Student: What is the starting design, and how does it sit on its target, a sensor histidine kinase from Actinomycetes?

Target sequence: MADSGLDVTLTGEVPRDAGPAVQRAAYRTVQEALTNVRKHAPGSTVEVAFRRCGSAVEVTVANTVGLHPALGLPSARHGLIGLRERAEQLGGALSHGPTPDGGYLLHVRLPLHRAVHGP

Starting antibody Fv: VH: QVQLQQSGPRLVRPSQTLSLTCAISGDSKRKYLIYDSWIRQSPSRGLEWLGRTLVSPEPVNDYAVSVKSRITVNPDTSRNQFTLQLNSVTPEDTALYYCAREAFIFKRGEIEQEDYWGQGTLVTVSS VL: QSALTQPASVSGSPGQSITISCTGTSSDIGRGDNVNWYQQHPDKAPKVLLYEDSKRPSGVSSRFSGSKSGNTASLTISGLQAEDQADYHCSSRATDIEFVFGGGTKLTVL

Predicted starting complex, target first:
Amino acid sequence: MADSGLDVTLTGEVPRDAGPAVQRAAYRTVQEALTNVRKHAPGSTVEVAFRRCGSAVEVTVANTVGLHPALGLPSARHGLIGLRERAEQLGGALSHGPTPDGGYLLHVRLPLHRAVHGP
Amino acid sequence: QVQLQQSGPRLVRPSQTLSLTCAISGDSKRKYLIYDSWIRQSPSRGLEWLGRTLVSPEPVNDYAVSVKSRITVNPDTSRNQFTLQLNSVTPEDTALYYCAREAFIFKRGEIEQEDYWGQGTLVTVSS
Amino acid sequence: QSALTQPASVSGSPGQSITISCTGTSSDIGRGDNVNWYQQHPDKAPKVLLYEDSKRPSGVSSRFSGSKSGNTASLTISGLQAEDQADYHCSSRATDIEFVFGGGTKLTVL
Repeated sequence: MADSGLDVTLTGEVPRDAGPAVQRAAYRTVQEALTNVRKHAPGSTVEVAFRRCGSAVEVTVANTVGLHPALGLPSARHGLIGLRERAEQLGGALSHGPTPDGGYLLHVRLPLHRAVHGP
Repeated sequence: QVQLQQSGPRLVRPSQTLSLTCAISGDSKRKYLIYDSWIRQSPSRGLEWLGRTLVSPEPVNDYAVSVKSRITVNPDTSRNQFTLQLNSVTPEDTALYYCAREAFIFKRGEIEQEDYWGQGTLVTVSS
Repeated sequence: QSALTQPASVSGSPGQSITISCTGTSSDIGRGDNVNWYQQHPDKAPKVLLYEDSKRPSGVSSRFSGSKSGNTASLTISGLQAEDQADYHCSSRATDIEFVFGGGTKLTVL
């Protein structure tokens, strides 16, 4: 992870048998989330996890309270709309919201089998 | 200690709606992901997953195809509980119904899972 | 809806090791879907023994271990004890959304 004044811990990896679109979506999710944390919660601690959950990969980005309110700000939401649409195109889902301790959680679930396009 | 306490009727007539409530007590706010689920058990079909909701960070509901047209799971985070509604029941819905909470905690280098189940509510659907 | 096959019963003597199989398809276990194992004593709710194929929650004895190969997951109980007598269930994801359980295995400790 790039040095940005964030304390980032990464657990796991995207499964190798995930198709290119799923791999790209998973890594883009982390990139967008970290960008939003840098903008809106500088100084926070960030946990990033990739977890194989059955026939899907789950991507989780959670940050603690920083100097300012976290990922729920309006500008962060525009990036999240795009991430949600991408996840849904792949048959997955995106959830996000504040945590009880004042941080923020982004959770994306992407099936490992690519959506079948027509012939 | 996290405890799940179930309540609801034990006898329901065919075609009516089965409603059960699961109330959660204890400290469960340290988790990053929380799934609340309903599972039922019968001699003929064993354990059967009915559905779940992702409670944190925001509700996302998943339902078994076999009941999707009849089931609703409603979280109520303000009262720390969630409910099952199963419409248009038949005697084949007779079973022992469990609620369960599955929670995940970040630990450096790992994710740990915790699992809590209610005591079960035997529901009989008959005339 | 049960897509996972378990033996109906297994038995063993105290101190022995036993293995319970859970066989699915190339569309679930064979594709790498996570398998959970649950122990259920009479008149009690199930309790998770293993998640993600082989991980033990805090408080679960290291006598319980899990593995997965091809379409089959296995639960091994070593050093069998009287209190291990119970029903054992496996579960896996059947689709992107649904979970299924195996039919259950009754373990008898002789």

Tutor: The structures, and every verdict on whether a swap helps, harms or preserves binding, are computed rather than measured. Numbering is sequential along each chain, with antibody residues marked heavy or light.

The antibody lies mostly across the target's beta strands. Heavy Leu33 rests on target His107, heavy Pro57 covers target Ser95 to Gly97 and Leu105, and heavy Glu58 forms a salt bridge with target Arg84. In CDR-H3, heavy Phe106 lies over target Glu47, Ala49 and Thr60, while heavy Arg108 pairs with target Asp7. The light chain meets the stretch from target Arg51 to Ser55.

Student: What does heavy Lys31→Tyr do in the first round?

Tutor: Predicted affinity is about the same. In CDR-H1, the lysine has no lasting partner, and the tyrosine only grazes target Pro100. Light Asp96 gains a contact with target Ser55, but the starting design remains the incumbent, the best so far.

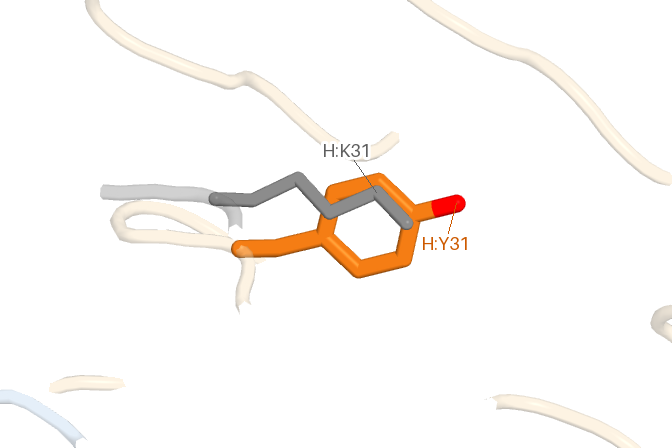
Heavy Lys31→Tyr, with the old side chain gray and the new one orange; target residues, blue in close-ups, are too distant to appear here. These views use one predicted model apiece and draw its polar contacts as dashes; the description keeps to bonds found in a majority of the models.

Student: And heavy Leu54→Gln, in CDR-H2?

Tutor: The modelled interface improves, making this the incumbent. Leucine only brushes target Ser95 and His107, whereas glutamine hydrogen-bonds to Ser95. An amide probably suits this polar spot because it offers the serine hydroxyl a partner, which a hydrocarbon cannot.

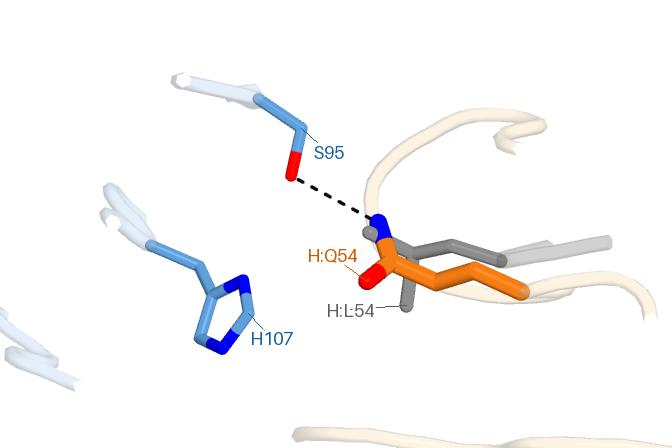
Heavy Leu54→Gln beside target Ser95 and His107.

Student: What about heavy Pro57→Ile, in the same loop?

Tutor: Predicted affinity decreases, so proline stays. Its ring sits against target Ser95, His96 and Leu105, while isoleucine gives these up for a faint touch on target Pro98. Both are nonpolar, so the proline's compact shape or its restraint on the backbone is likely what matters.

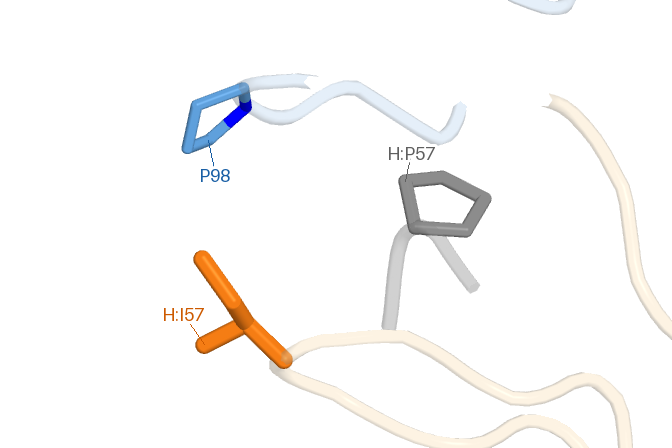
Heavy Pro57→Ile near target Pro98, with the old binder laid onto the new pose.

Student: How does heavy Tyr32→Gly fare?

Tutor: It is expected to be a stronger binder and becomes the incumbent. The tyrosine lies against target Ala62, whereas glycine scarcely reaches target Leu105. Elsewhere, heavy Lys31 now meets target Asp101 and the backbone of heavy Glu110 bonds to target Thr11, though heavy Phe106 leaves target Glu47. Removing the ring may let the loops settle more favorably.

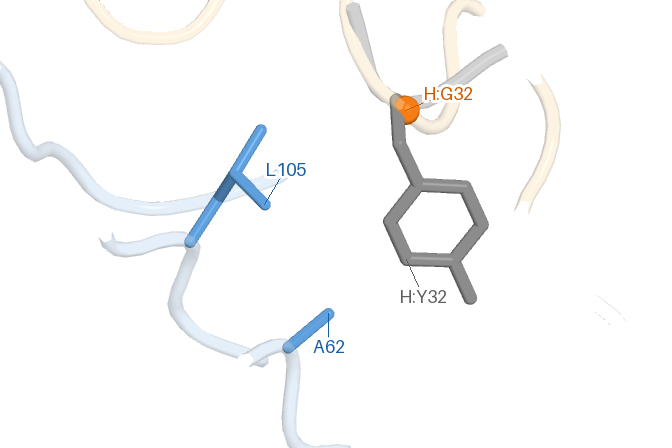
Heavy Tyr32→Gly with target Ala62 and Leu105.

Student: What comes of heavy Gln113→Asp, in CDR-H3?

Tutor: The prediction hardly moves, and the incumbent stands. Neither residue keeps a contact with the target. Nearby, a backbone hydrogen bond from heavy Gly109 to target Glu47 appears, while heavy Glu110 loses target Thr11 and heavy Ile111 loses target Arg51, changes that may offset one another.

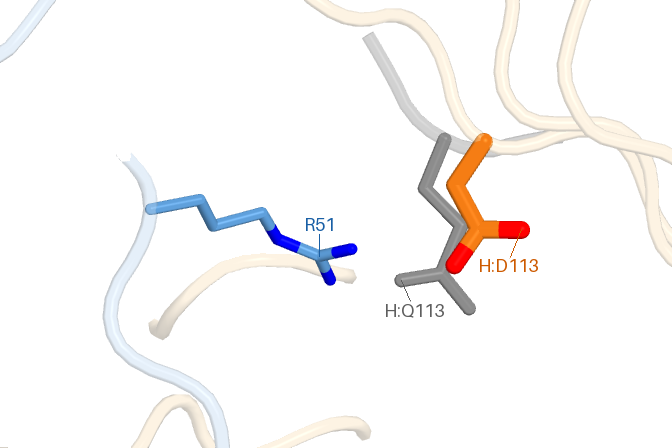
Heavy Gln113→Asp with target Arg51.

Student: And heavy Lys31→Tyr, on the present incumbent?

Tutor: Predicted affinity increases, and the swap is carried forward. Where lysine leans on target Asp101, tyrosine makes a backbone-to-backbone hydrogen bond with it. Among other shifts, heavy Gly109 bonds to target Glu47 and light Ile97 reaches target Arg109, while heavy Phe104 and Ile111 draw back from target Arg51.

This swap is neutral in the starting design, so its value appears to depend on heavy Gln54, Gly32 or both. The adjacent glycine may free the backbone to reach target Asp101, but no variant isolates that.

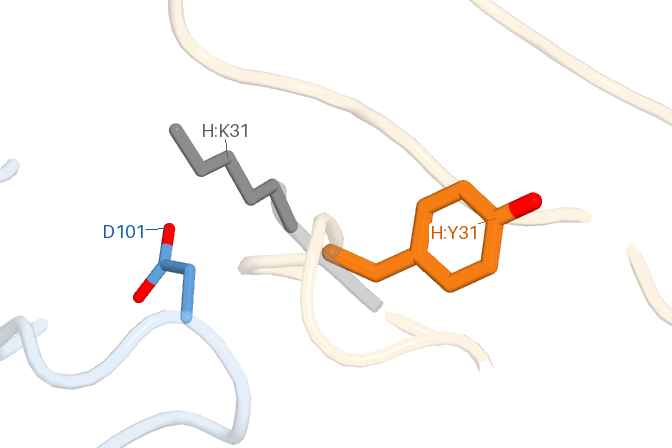
Heavy Lys31→Tyr beside target Asp101.

Student: What happens with light Asn34→Gly, in CDR-L1?

Tutor: The modelled interface deteriorates sharply, so asparagine is retained. In the incumbent it only skims target Arg51 and Arg52, and glycine has no stable contact. That small local loss hardly explains the result. However, heavy Tyr31, Ser56 and Phe106 also lose their respective contacts with target Asp101, Pro100 and Leu105, suggesting that the asparagine helps position the whole antibody.

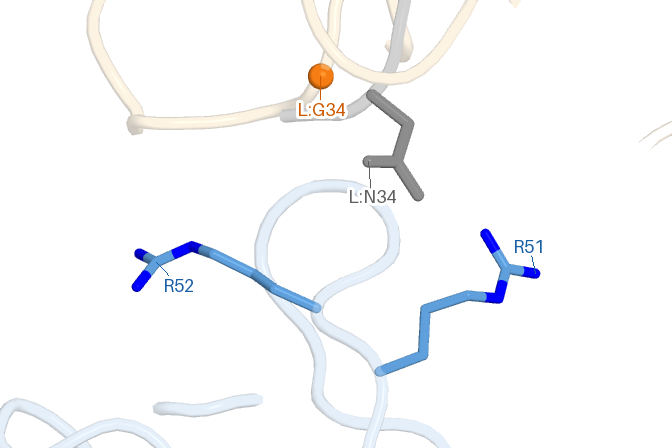
Light Asn34→Gly with target Arg51 and Arg52.

Student: And light Gly32→Arg, close by?

Tutor: This is expected to be a much weaker binder and is set aside. Arginine presses against target Arg52, which glycine only grazes, but light Arg31 loses its backbone hydrogen bond to that residue and light Asp33 comes off target Gly54. A bulky, positive side chain probably distorts the loop in an already arginine-rich area.

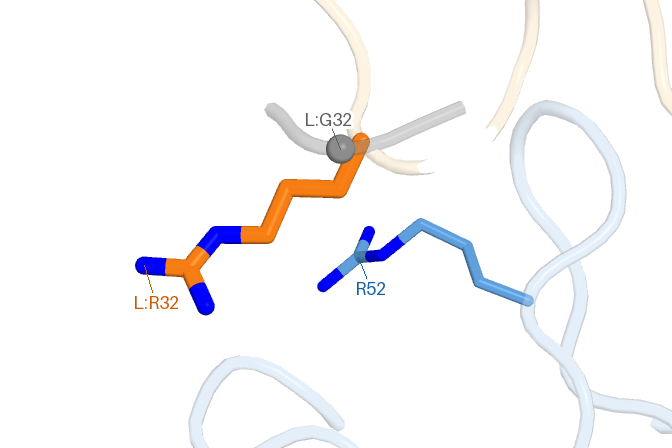
Light Gly32→Arg beside target Arg52.

Student: How does heavy Leu33→Tyr turn out?

Tutor: Predicted affinity decreases steeply, and leucine stays. It nestles against target Leu105 and His107. Tyrosine keeps His107 and adds a hydrogen bond to target Glu58, but gives up Leu105. Although other hydrogen bonds form, heavy Tyr31, Ser56 and Gly109 lose their contacts. The larger ring may not fit without displacing the surrounding loops.

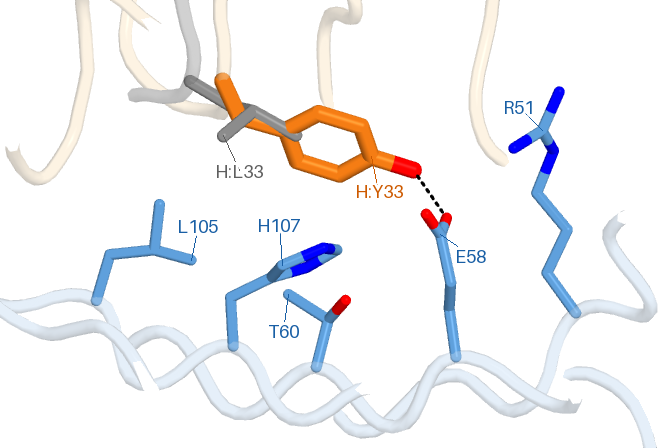
Heavy Leu33→Tyr among target Arg51, Glu58, Thr60, Leu105 and His107.

Student: What does heavy Lys29→Ala do?

Tutor: The modelled interface is essentially unchanged, as is the incumbent. Both residues sit at the fringe of target Pro100 and Asp101, so the lysine's charge seems to gain little from that aspartate.

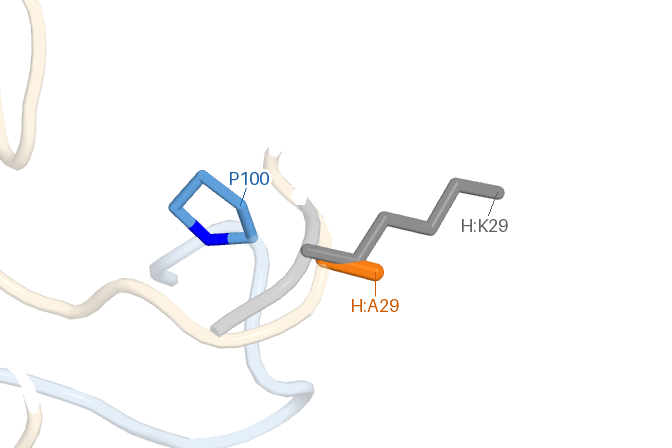
Heavy Lys29→Ala near target Pro100.

Student: And heavy Glu58→Ser?

Tutor: Predicted affinity holds level, and the swap is not adopted. Serine loses the salt bridge to target Arg84 and the packing against target Ser95 and His96, yet preserves the hydrogen bond to the His96 backbone. The bridge may be worth little, since pairing charges also means stripping water from them.

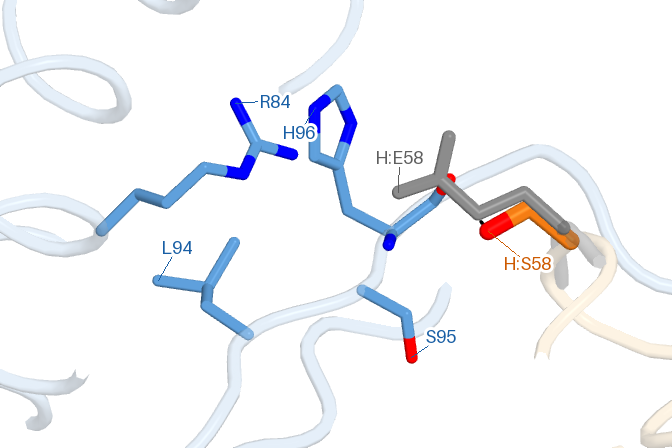
Heavy Glu58→Ser with target Arg84, Leu94, Ser95 and His96.

Student: What about heavy Lys29→Ser?

Tutor: It is expected to bind about as well as the incumbent, which stays. Like lysine and alanine, serine just brushes target Pro100 and Asp101. Charged, nonpolar and polar side chains thus all appear acceptable here.

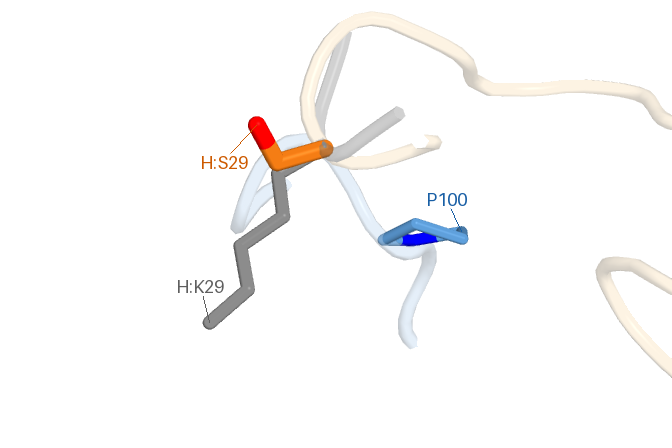
Heavy Lys29→Ser near target Pro100.

Student: How does the round with light Glu52→Tyr, in CDR-L2, go?

Tutor: There is no clear change in predicted affinity, so glutamate is kept. Its salt bridge with target Arg51 gives way to tyrosine packing against the same residue. Aromatic rings can lie favorably along arginine, which may compensate for the lost charge pair.

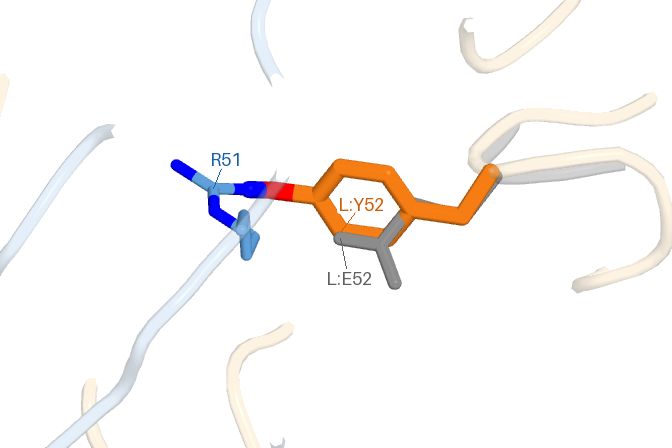
Light Glu52→Tyr beside target Arg51.

Student: And heavy Phe104→Glu, in CDR-H3?

Tutor: The modelled interface deteriorates greatly, and the swap is dropped. Phenylalanine touches target Arg51 only lightly. Glutamate forms a salt bridge with it, but also lands near the negative target Glu58, and heavy Tyr31, Ser56 and Gly109 lose their contacts. Repulsion and a shifted fit plausibly outweigh the new bridge.

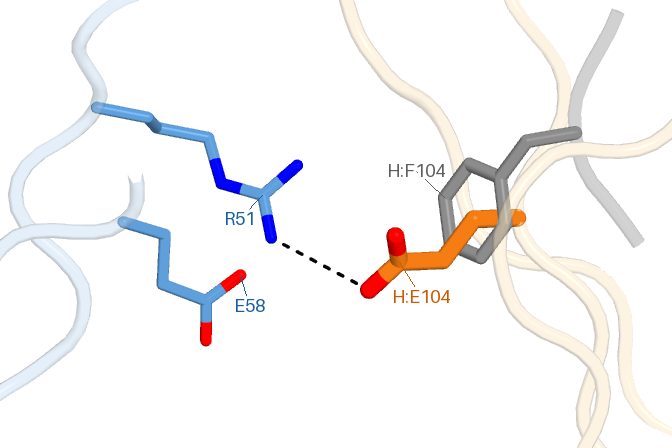
Heavy Phe104→Glu with target Arg51 and Glu58.

Student: What follows from light Arg93→His, in CDR-L3?

Tutor: Predicted binding is much the same, leaving the incumbent in place. Either side chain rests on target Cys53 and Gly54, so this contact seems not to need arginine's charge. Light Asn34 and Asp96 gain hydrogen bonds with target Arg52 and Ser55, respectively, without evident benefit.

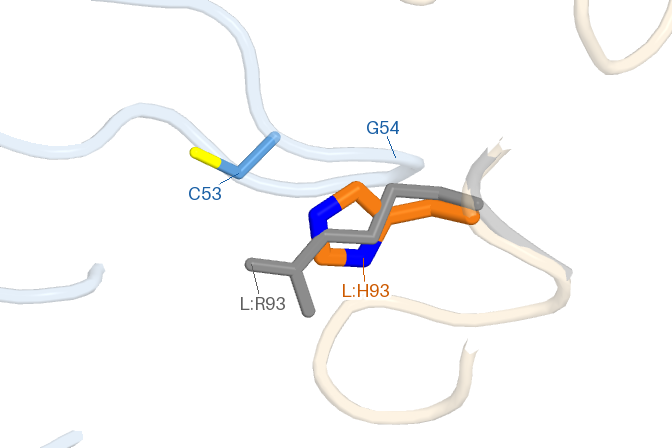
Light Arg93→His beside target Cys53 and Gly54.

Student: And heavy Ser56→Arg, in CDR-H2?

Tutor: A weaker binder is expected, so serine remains. Both residues lie against target Pro100, but with arginine, heavy Tyr31 loses its bond to target Asp101, heavy Pro57 leaves target Gly97, and light Asp96 no longer rests on target Arg109. The longer side chain may push the antibody slightly out of place.

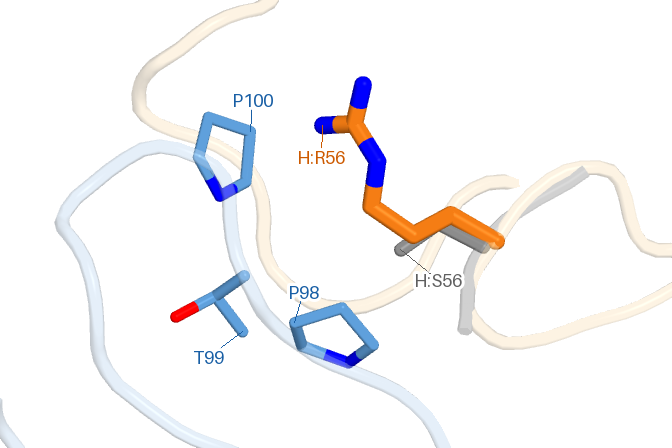
Heavy Ser56→Arg with target Pro98, Thr99 and Pro100.

Student: Which design comes out best overall?

Tutor: The one carrying heavy Lys31→Tyr/Tyr32→Gly/Leu54→Gln, with the light chain unchanged. It is expected to be a far stronger binder than the start, and its interface is modelled with confidence.

Its sequence: VH: QVQLQQSGPRLVRPSQTLSLTCAISGDSKRYGLIYDSWIRQSPSRGLEWLGRTQVSPEPVNDYAVSVKSRITVNPDTSRNQFTLQLNSVTPEDTALYYCAREAFIFKRGEIEQEDYWGQGTLVTVSS VL: QSALTQPASVSGSPGQSITISCTGTSSDIGRGDNVNWYQQHPDKAPKVLLYEDSKRPSGVSSRFSGSKSGNTASLTISGLQAEDQADYHCSSRATDIEFVFGGGTKLTVL

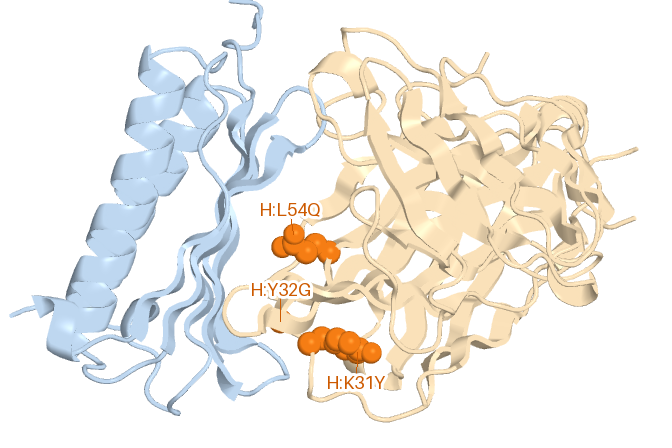
The whole final complex, with the target pale blue, the binder pale orange and the side chains that differ from the start as orange spheres.

Student: So what does this target want from a binder?

Tutor: The predictions favor compact nonpolar side chains at heavy 33 and 57, leucine and proline, around target Leu105, with a hydrogen-bonding glutamine at heavy 54 for target Ser95. They favor glycine at heavy 32 and, once that and the glutamine are present, tyrosine at heavy 31, its backbone bonded to target Asp101. Heavy Phe106 adds packing, and heavy Arg108 and light Asp96 pair with target Asp7 and Arg109, though no swap tests those three.

Heavy 29, 58 and 113 and light 52 and 93 tolerate the alternatives tried. The predictions disfavor arginine in place of light Gly32 or heavy Ser56, tyrosine at heavy 33, isoleucine at heavy 57, removing the side chain of light Asn34, and an acid at heavy 104 beside target Glu58. Several of these add a local contact while costing others, so the modelled preference is for side chains that let both chains stay seated together.